# Designing a minibinder against phosphoenolpyruvate–glycerone phosphotransferase

The target is phosphoenolpyruvate–glycerone phosphotransferase from Lactobacillales, and the site is a mostly helical surface bordered by loops.

Target sequence: MSNLLILVSHSPQITEGLKELLETMVPDDNNRFEVIAAGGTDDGEIGTSVNRILDPILANPDKEIFIFTDMGSAVLSAETALDFLDDDAKSHTHLVKGPLVEGAYVGAVQSTIDRTPEELLQAVKKQS

Starting binder, 63 residues long: SSEEVEEAREVLKELAKSEGVSESELDDFTRNVFRYMREKGKSEEEALRRFLEILKRILARRQ

Predicted complex (target, then binder):
């Protein structure tokens, strides 16, 4: 089973750049993770969008999903997205605390080895 | 209602302190959430009620 890593920042460029970094620097021969750059508004401007967070979750009901946020209202937007999920989707969706870049990198690495969601969350916490 | 608007404002002020964000940033966040709910067909009153519920849950996690 592969993990879905959703990156949330006010900047679409930060999340696109981080997606590229993870896909380049973390070897993933067995397709153990997928990265979604969900930064910015629906129009690609500075801000956040509940839709950009929710759409990938709803499209991937069979994955364990980890949301990484940078700061401020990006955290609130992610929490709001979680509140709109039904119980099944919510049970497979995890808001990861910690710095966006280091947290997502650790999350990608942990996805390539057999980790439970709880073990992945703990690994991110230890590195932050 | 005007009571719900005032209560939402008070919760947003507490969240601004908790998250270290400006009220202007929270205004942008609020607009985004309402846009989402209105696109899903909620009336303005339904959206406000749901938003207040969401804010209270978010704040409760911080206590």
């Amino acid at each position: 089973m592969s993990n879905l890593l959703i990156l949330v920042s006010h900047s679409p460029q930060i999340t696109e750049g981080l997606k590229e970094l993870l896909e380049t620097m973390v070897p993933d021969d067995n397709n153990r993770f997928e990265v979604i750059a969900a930064g910015g508004t629906d129009d690609g401007e500075i801000g956040t969008s509940v839709n950009r967070i929710l759409d990938p979750i709803l499209a991937n009901p069979d994955k364990e999903i980890f949301i990484f946020t940078d700061m401020g209202s990006a955290v609130l937007s992610a929490e709001t997205a979680l509140d709109f999920l039904d119980d099944d989707a919510k049970s497979h969706t995890h808001l990861v605390k910690g710095p966006l870049v280091e947290g997502a990198y650790v999350g990608a690495v942990q996805s390539t080895i057999d980790r439970t969601p709880e073990e992945l969350l703990q690994a991110v916490k230890k590195q932050s | 209602s005007s009571e719900e608007v005032e209560e939402a404002r008070e919760v947003l002020k507490e969240l601004a302190k908790s998250e270290g964000v400006s009220e202007s940033e929270l205004d942008d966040f609020t607009r985004n959430v309402f846009r989402y709910m209105r696109e899903k067909g909620k009336s303005e009153e339904e959206a406000l009620r749901r938003f207040l519920e969401i804010l209270k849950r978010i704040l409760a996690r911080r206590q």

The target's site includes nonpolar V50, L54, L76 and F84, polar H10, S73 and T80, and acidic D42, D43, E79 and D83. The binder meets it mainly with helices 2 and 3. All structures and binding effects here are computed rather than measured. Each variant is made from, and compared with, the baseline: the best design so far. Replacements are always in the binder.

## 1. Position 62

R62, in binder helix 3, forms a salt bridge with target E79. With R to K at position 62, predicted binding is reduced. Lysine keeps the bridge, but neighbouring binder R61 loses its own to E79, which may explain the cost. The starting design remains the baseline.

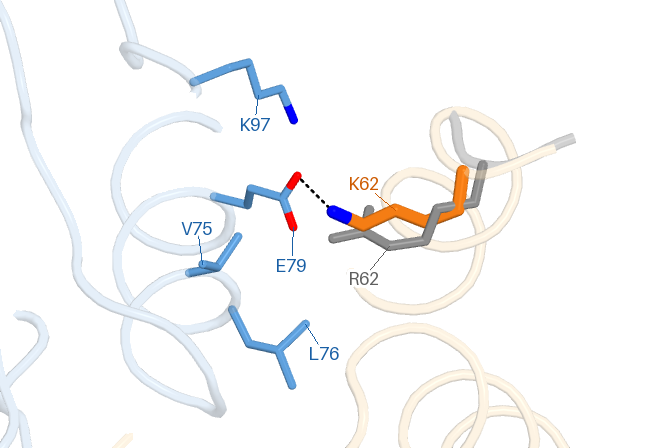
R to K at position 62, old side chain gray and new orange, with target V75, L76, E79 and K97 in blue. Each close-up shows one of several predicted models, with close polar atoms joined by dashes; the discussion ignores those that don't recur across predictions.

## 2. Position 46

E to Q at position 46 neutralizes a helix 3 residue with no lasting target contact. Predicted binding is essentially unchanged, and the replacement is not kept. Glutamine also stays clear of the target, probably why it matters little, although binder F29 loses contact with target T80.

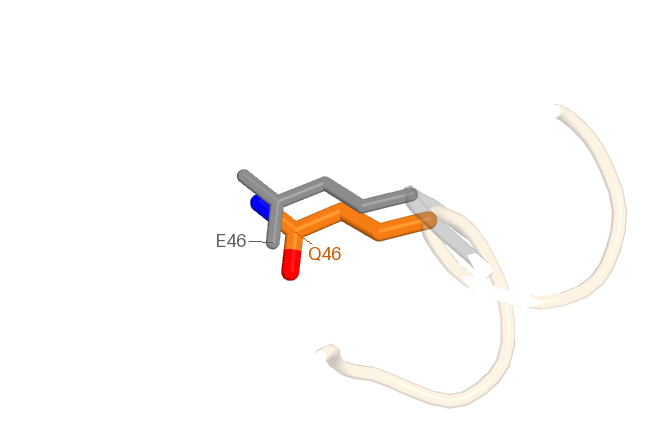
E to Q at position 46, with no target residue near enough to draw.

## 3. Position 58

I to R at position 58 replaces a helix 3 side chain resting against target E79. The modelled interaction gets much weaker, so isoleucine stays. The variant cannot be placed reliably on the target. Although arginine complements the nearby acids in charge, it may fit poorly where a compact nonpolar group sat.

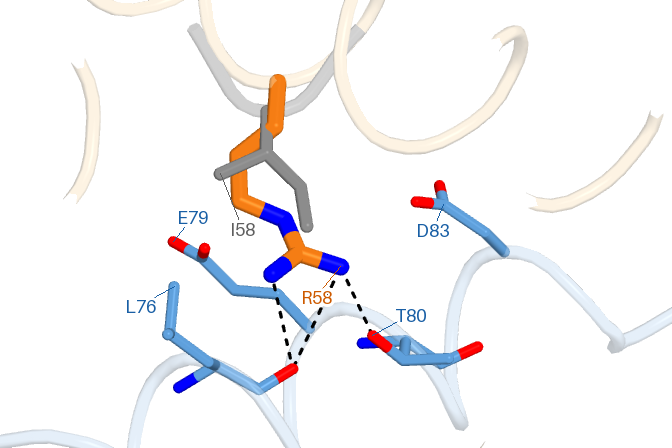
I to R at position 58, with target L76, E79, T80 and D83.

## 4. Positions 35, 50 and 61

This variant combines R to Y at position 35, R to M at position 50 and R to N at position 61. Binder R35 grazes target D43, R50 bonds to target D83 and lies against F84, and R61 pairs with target E79.

The combination is expected to reduce affinity and is dropped. Y35 and M50 only brush target D42 and F84, respectively, and N61 disengages. The lost salt bridges probably outweigh a new contact between binder L15 and target L76.

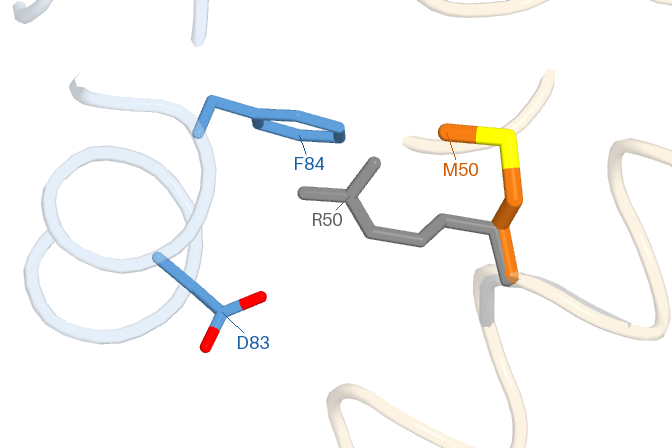
R to M at position 50, with target D83 and F84.

## 5. Position 44

E to P at position 44 alters a residue away from the interface. Predicted binding stays about the same, and the baseline stands. Proline does not engage the target, though binder R57 gains packing against target D83. The position begins helix 3, where proline is usually easier to accommodate.

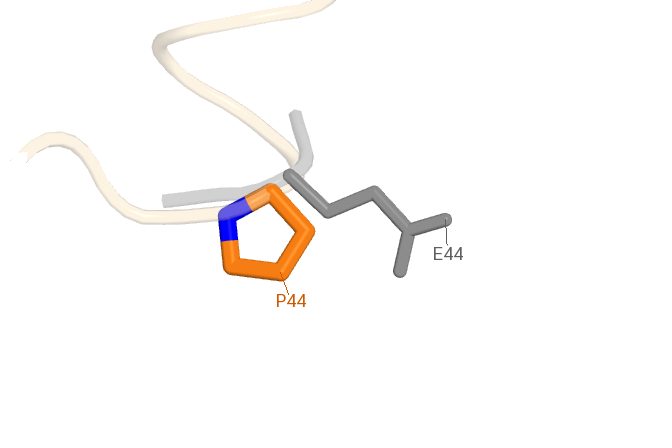
E to P at position 44, with no target residue within drawing range.

## 6. Positions 36, 39 and 50

The replacements are Y to Q at position 36, E to A at position 39 and R to D at position 50. In helix 2, Y36 covers target V50, N51, L54 and F84, and E39 hydrogen-bonds to N51. Binder R50 engages target D83 and F84.

By the model, this variant is far less likely to bind, and it is discarded. Q36 retains target V50 and N51, bonding to the latter's backbone, but loses L54 and F84. Binder A39 and D50 make no lasting contacts. Reduced nonpolar coverage and a charge reversal near target D83 may both contribute.

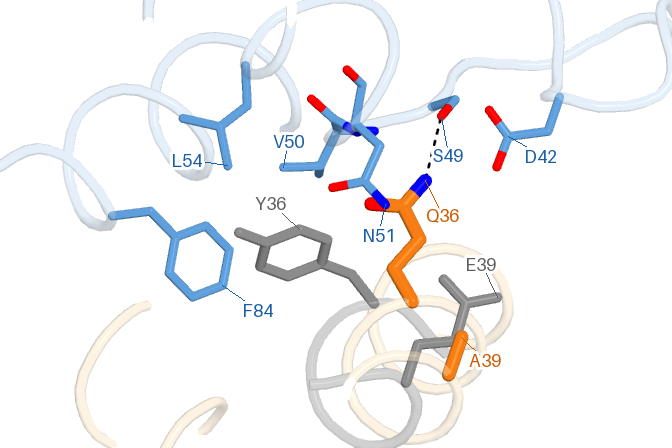
Y to Q at position 36 and E to A at position 39, with target D42, V50, N51, L54 and F84.

## 7. Position 25

E25, early in binder helix 2, hydrogen-bonds to target H10 and to both the side chain and backbone of S73. E to T at position 25 weakens the modelled interaction and is not kept. Threonine merely grazes S73, and binder V21 leaves target G72. A short, neutral side chain apparently cannot reproduce the carboxylate's bonds.

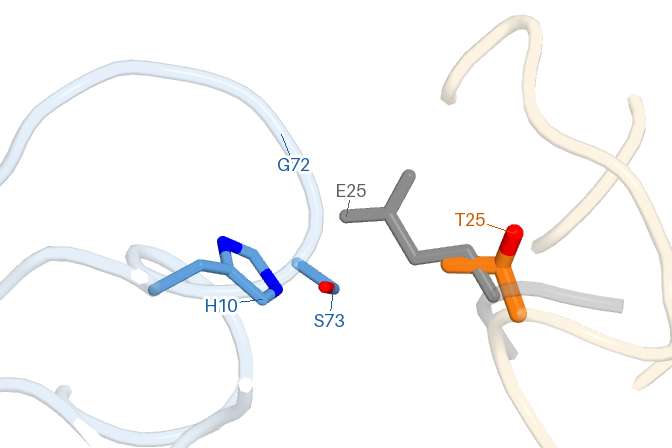
E to T at position 25, with target H10, G72 and S73.

## 8. Positions 36, 37 and 57

Here Y to Q at position 36 joins M to V at position 37 and R to K at position 57. Y36 and M37 share the patch around target F84, while R57 pairs with target D83.

Predicted binding is greatly reduced, leaving the baseline in place. No dependable arrangement emerges, so the new contacts are unknown. Smaller side chains over the nonpolar patch are one plausible cause.

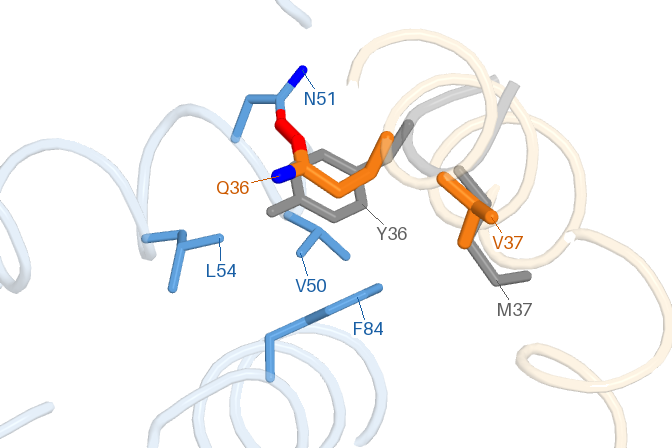
Y to Q at position 36 and M to V at position 37, with target V50, N51, L54 and F84.

## 9. Position 58

I to P at position 58 changes the residue lying against target E79. It is expected to reduce affinity sharply and is rejected. The binder's placement becomes uncertain. Proline lacks a backbone amide hydrogen and probably distorts helix 3 amid its target-facing residues.

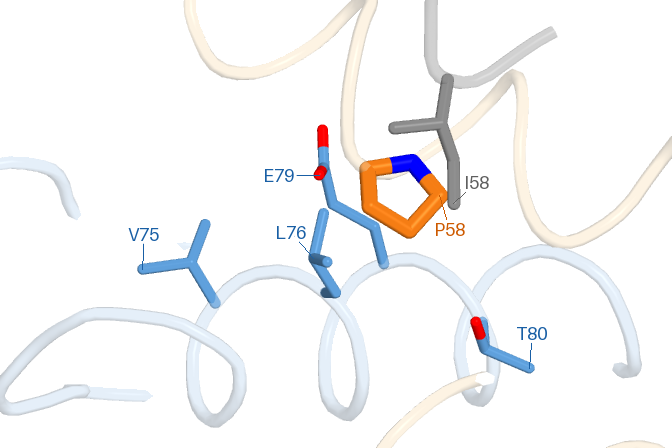
I to P at position 58, laid onto the earlier design's pose, with target V75, L76, E79 and T80.

## 10. Positions 29, 43 and 58

This variant carries F to Y at position 29, S to T at position 43 and I to P at position 58. F29, in helix 2, sits against target L76, S77 and T80. Binder S43 is in a loop off the interface, and I58 meets target E79.

The modelled interaction is far weaker, and the set is dropped. Again no reliable complex forms. Proline alone did similar damage, so the result says little about its companions.

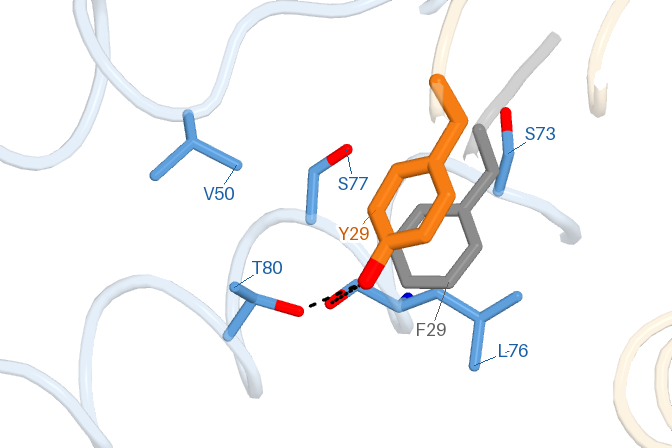
F to Y at position 29, with target V50, S73, L76, S77 and T80.

## 11. Positions 32, 33 and 36

Helix 2 receives N to D at position 32, V to L at position 33 and Y to F at position 36. The original residues contact, respectively, the target's T48 backbone, T80 and the patch around V50 and F84.

Predicted binding falls steeply, so the baseline holds. D32 shifts to target S49 and the V50 backbone, L33 scarcely meets target T80, and F36 keeps tyrosine's partners. Binder V21, E25 and F29 lose contacts with target G72, H10 and T80, respectively. The helix may sit differently, but no single replacement can be blamed.

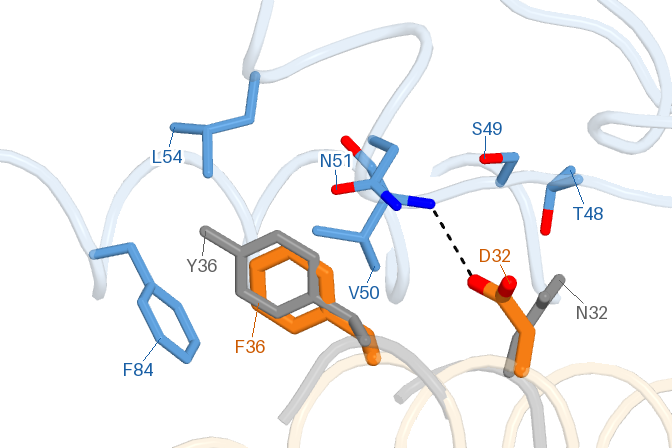
Y to F at position 36 and N to D at position 32, with target T48, S49, V50, N51, L54 and F84.

## 12. Positions 25, 54 and 58

The replacements are E to L at position 25, I to V at position 54 and I to S at position 58. E25 bonds to target H10 and S73. In helix 3, I54 nestles against target T80, D83 and F84, and I58 against target E79.

The variant is much less likely to bind, by the model, and is set aside. L25 loses the hydrogen bonds, V54 no longer reaches target F84, and S58 makes only glancing contacts. These losses seem to outweigh a new salt bridge from binder R35 to target D42.

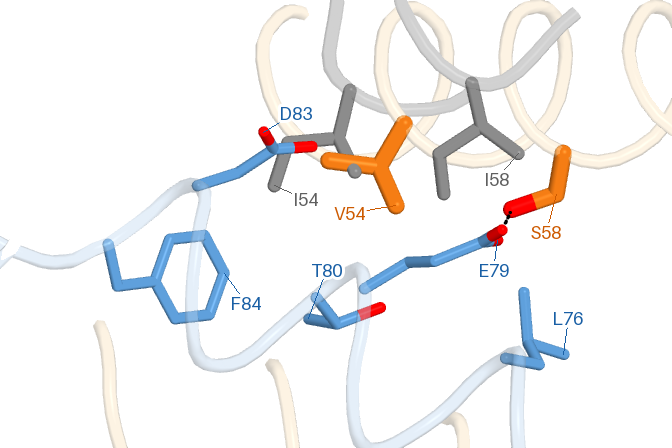
I to V at position 54 and I to S at position 58, with target L76, E79, T80, D83 and F84.

## 13. Position 29

F to Y at position 29 adds a hydroxyl to the ring touching target L76, S77 and T80. Predicted binding is improved, and this variant becomes the baseline. Tyrosine keeps the packing against L76 and S77 and hydrogen-bonds to T80, the likely source of the gain. In variant 10, proline probably masked this benefit.

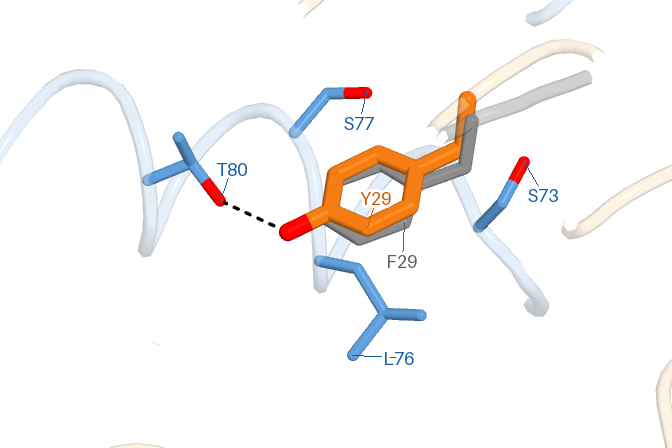
F to Y at position 29, with target S73, L76, S77 and T80.

## 14. Positions 25, 35 and 58

This variant has E to D at position 25, R to K at position 35 and I to N at position 58. In the baseline, E25 bonds to target H10 and S73, R35 now pairs with target D43, and I58 touches target E79.

The modelled interaction gets weaker, and the set is not adopted. D25 preserves the hydrogen bonds and K35 switches to target D42. N58 makes only faint contacts, and binder R50 loses its salt bridge to target D83. Looser helix 3 packing is a plausible cause.

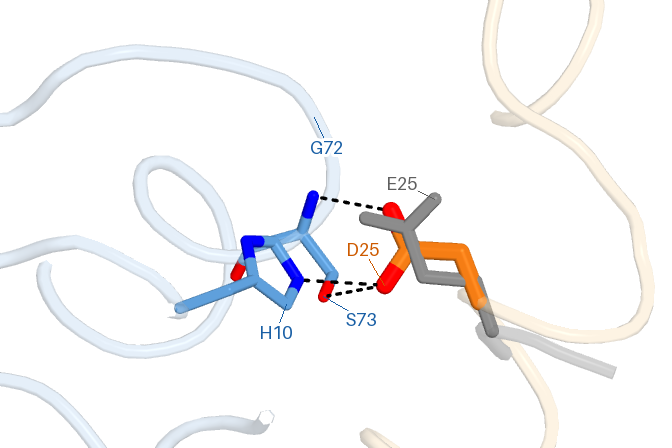
E to D at position 25, with target H10, G72 and S73.

## 15. Position 21

V to I at position 21 enlarges a loop residue touching target G72. Expected affinity is about the same, so valine stays. Isoleucine also reaches target S73 and L76, but binder E19 loses L76, perhaps offsetting the gain.

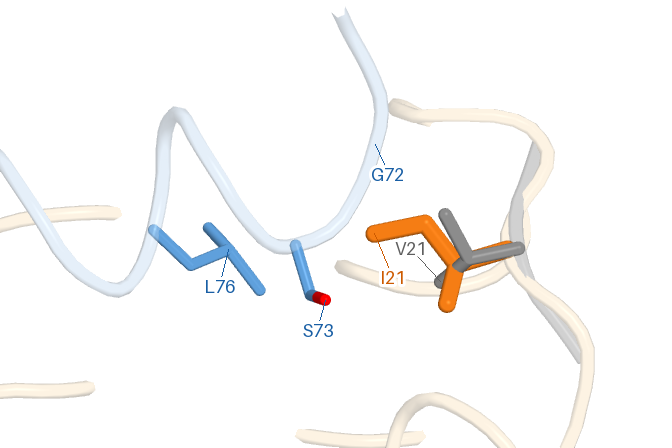
V to I at position 21, with target G72, S73 and L76.

## 16. Positions 15, 25 and 35

Here L to F at position 15 accompanies E to L at position 25 and R to L at position 35. L15, in helix 1, has no regular target partner, E25 bonds to target H10 and S73, and R35 pairs with target D43.

Predicted binding is greatly reduced, and the baseline stands. The complex is too uncertain to assign contacts. Leucine can supply neither the hydrogen bonds nor the salt bridge, which may account for the loss.

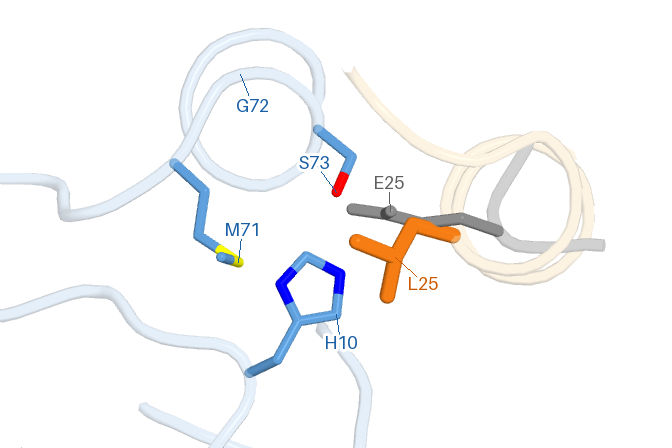
E to L at position 25, with target H10, M71, G72 and S73.

## 17. Position 25

E to D at position 25 shortens the acid bonded to target H10 and S73. This is expected to enhance affinity, and D25 joins Y29 in the baseline. The hydrogen bonds persist, and binder Y29 now touches target S73, although binder E19 leaves target L76. The shorter, less flexible side chain may seat helix 2 more snugly.

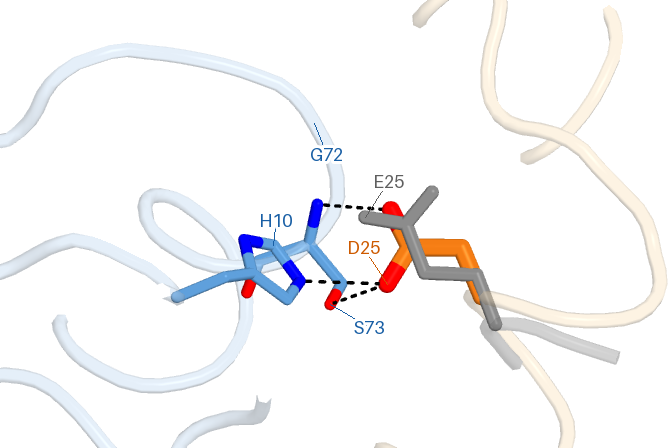
E to D at position 25, with target H10, G72 and S73.

## 18. Positions 11, 14 and 21

The replacements are V to I at position 11, E to Q at position 14 and V to I at position 21. V11 and E14 lie in helix 1, off the interface, while V21 touches target G72.

The modelled interaction gets stronger, and all three enter the baseline. I21 spans target G72, S73 and L76, and binder D25 gains packing against target H10. Binder I11 and Q14 have no lasting target contacts. Since I21 alone made little difference on an earlier baseline, the contacts do not settle which replacement helps.

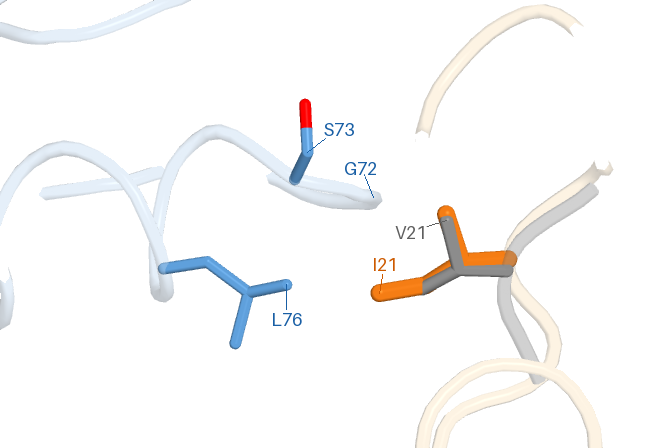
V to I at position 21, with target G72, S73 and L76.

## 19. Positions 25, 36 and 39

This variant combines D to N at position 25, Y to M at position 36 and E to Q at position 39. D25 bonds to target H10 and S73, Y36 covers target V50, N51, L54 and F84, and E39 bonds to target N51.

Predicted binding drops sharply, and the replacements are discarded. N25 only brushes its partners, M36 misses target L54, and Q39 keeps its bond. Binder Y29, N32 and V33 also lose contacts, suggesting that helix 2 loosens without the carboxylate and the ring.

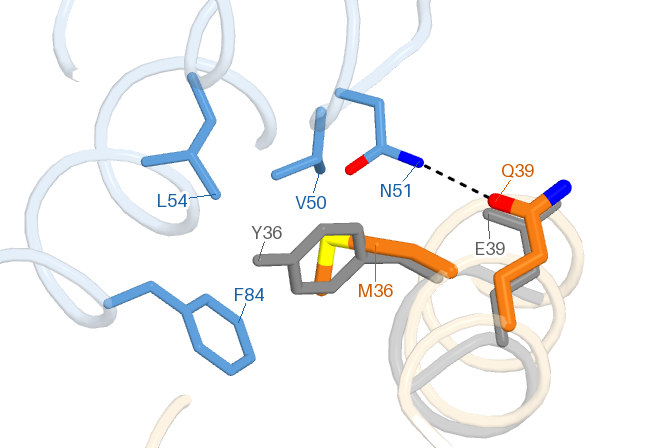
Y to M at position 36 and E to Q at position 39, with target V50, N51, L54 and F84.

## What this target wants from a binder

The best design is variant 18, carrying I11, Q14, I21, D25 and Y29. Its predicted binding is far better than that of the starting design, and its interface is modelled with confidence.

Final sequence: SSEEVEEAREILKQLAKSEGISESDLDDYTRNVFRYMREKGKSEEEALRRFLEILKRILARRQ

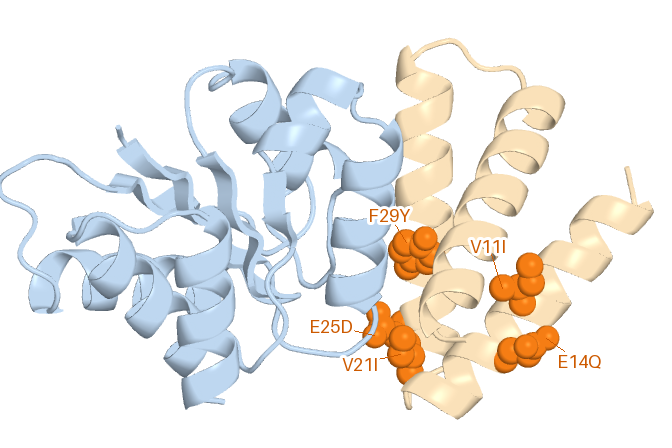
The final complex, with the target pale blue, the binder pale orange and side chains that differ from the start as orange spheres.

On binder helix 2, the predictions favor a carboxylate at position 25, preferably aspartate, facing target H10 and S73, and tyrosine at position 29 to cover target L76 and bond to T80. Single replacements support both choices. They also favor keeping Y36 over target V50, L54 and F84, though it was changed only in combinations.

On helix 3, they favor isoleucine at position 58 and arginine over lysine at position 62. Less direct evidence supports binder I54 and the arginines at positions 50, 57 and 61, which pair with target D83 and E79.

The predictions argue against neutral residues at position 25, proline or arginine at position 58, and combinations that thin the nonpolar packing or strip away the salt bridges.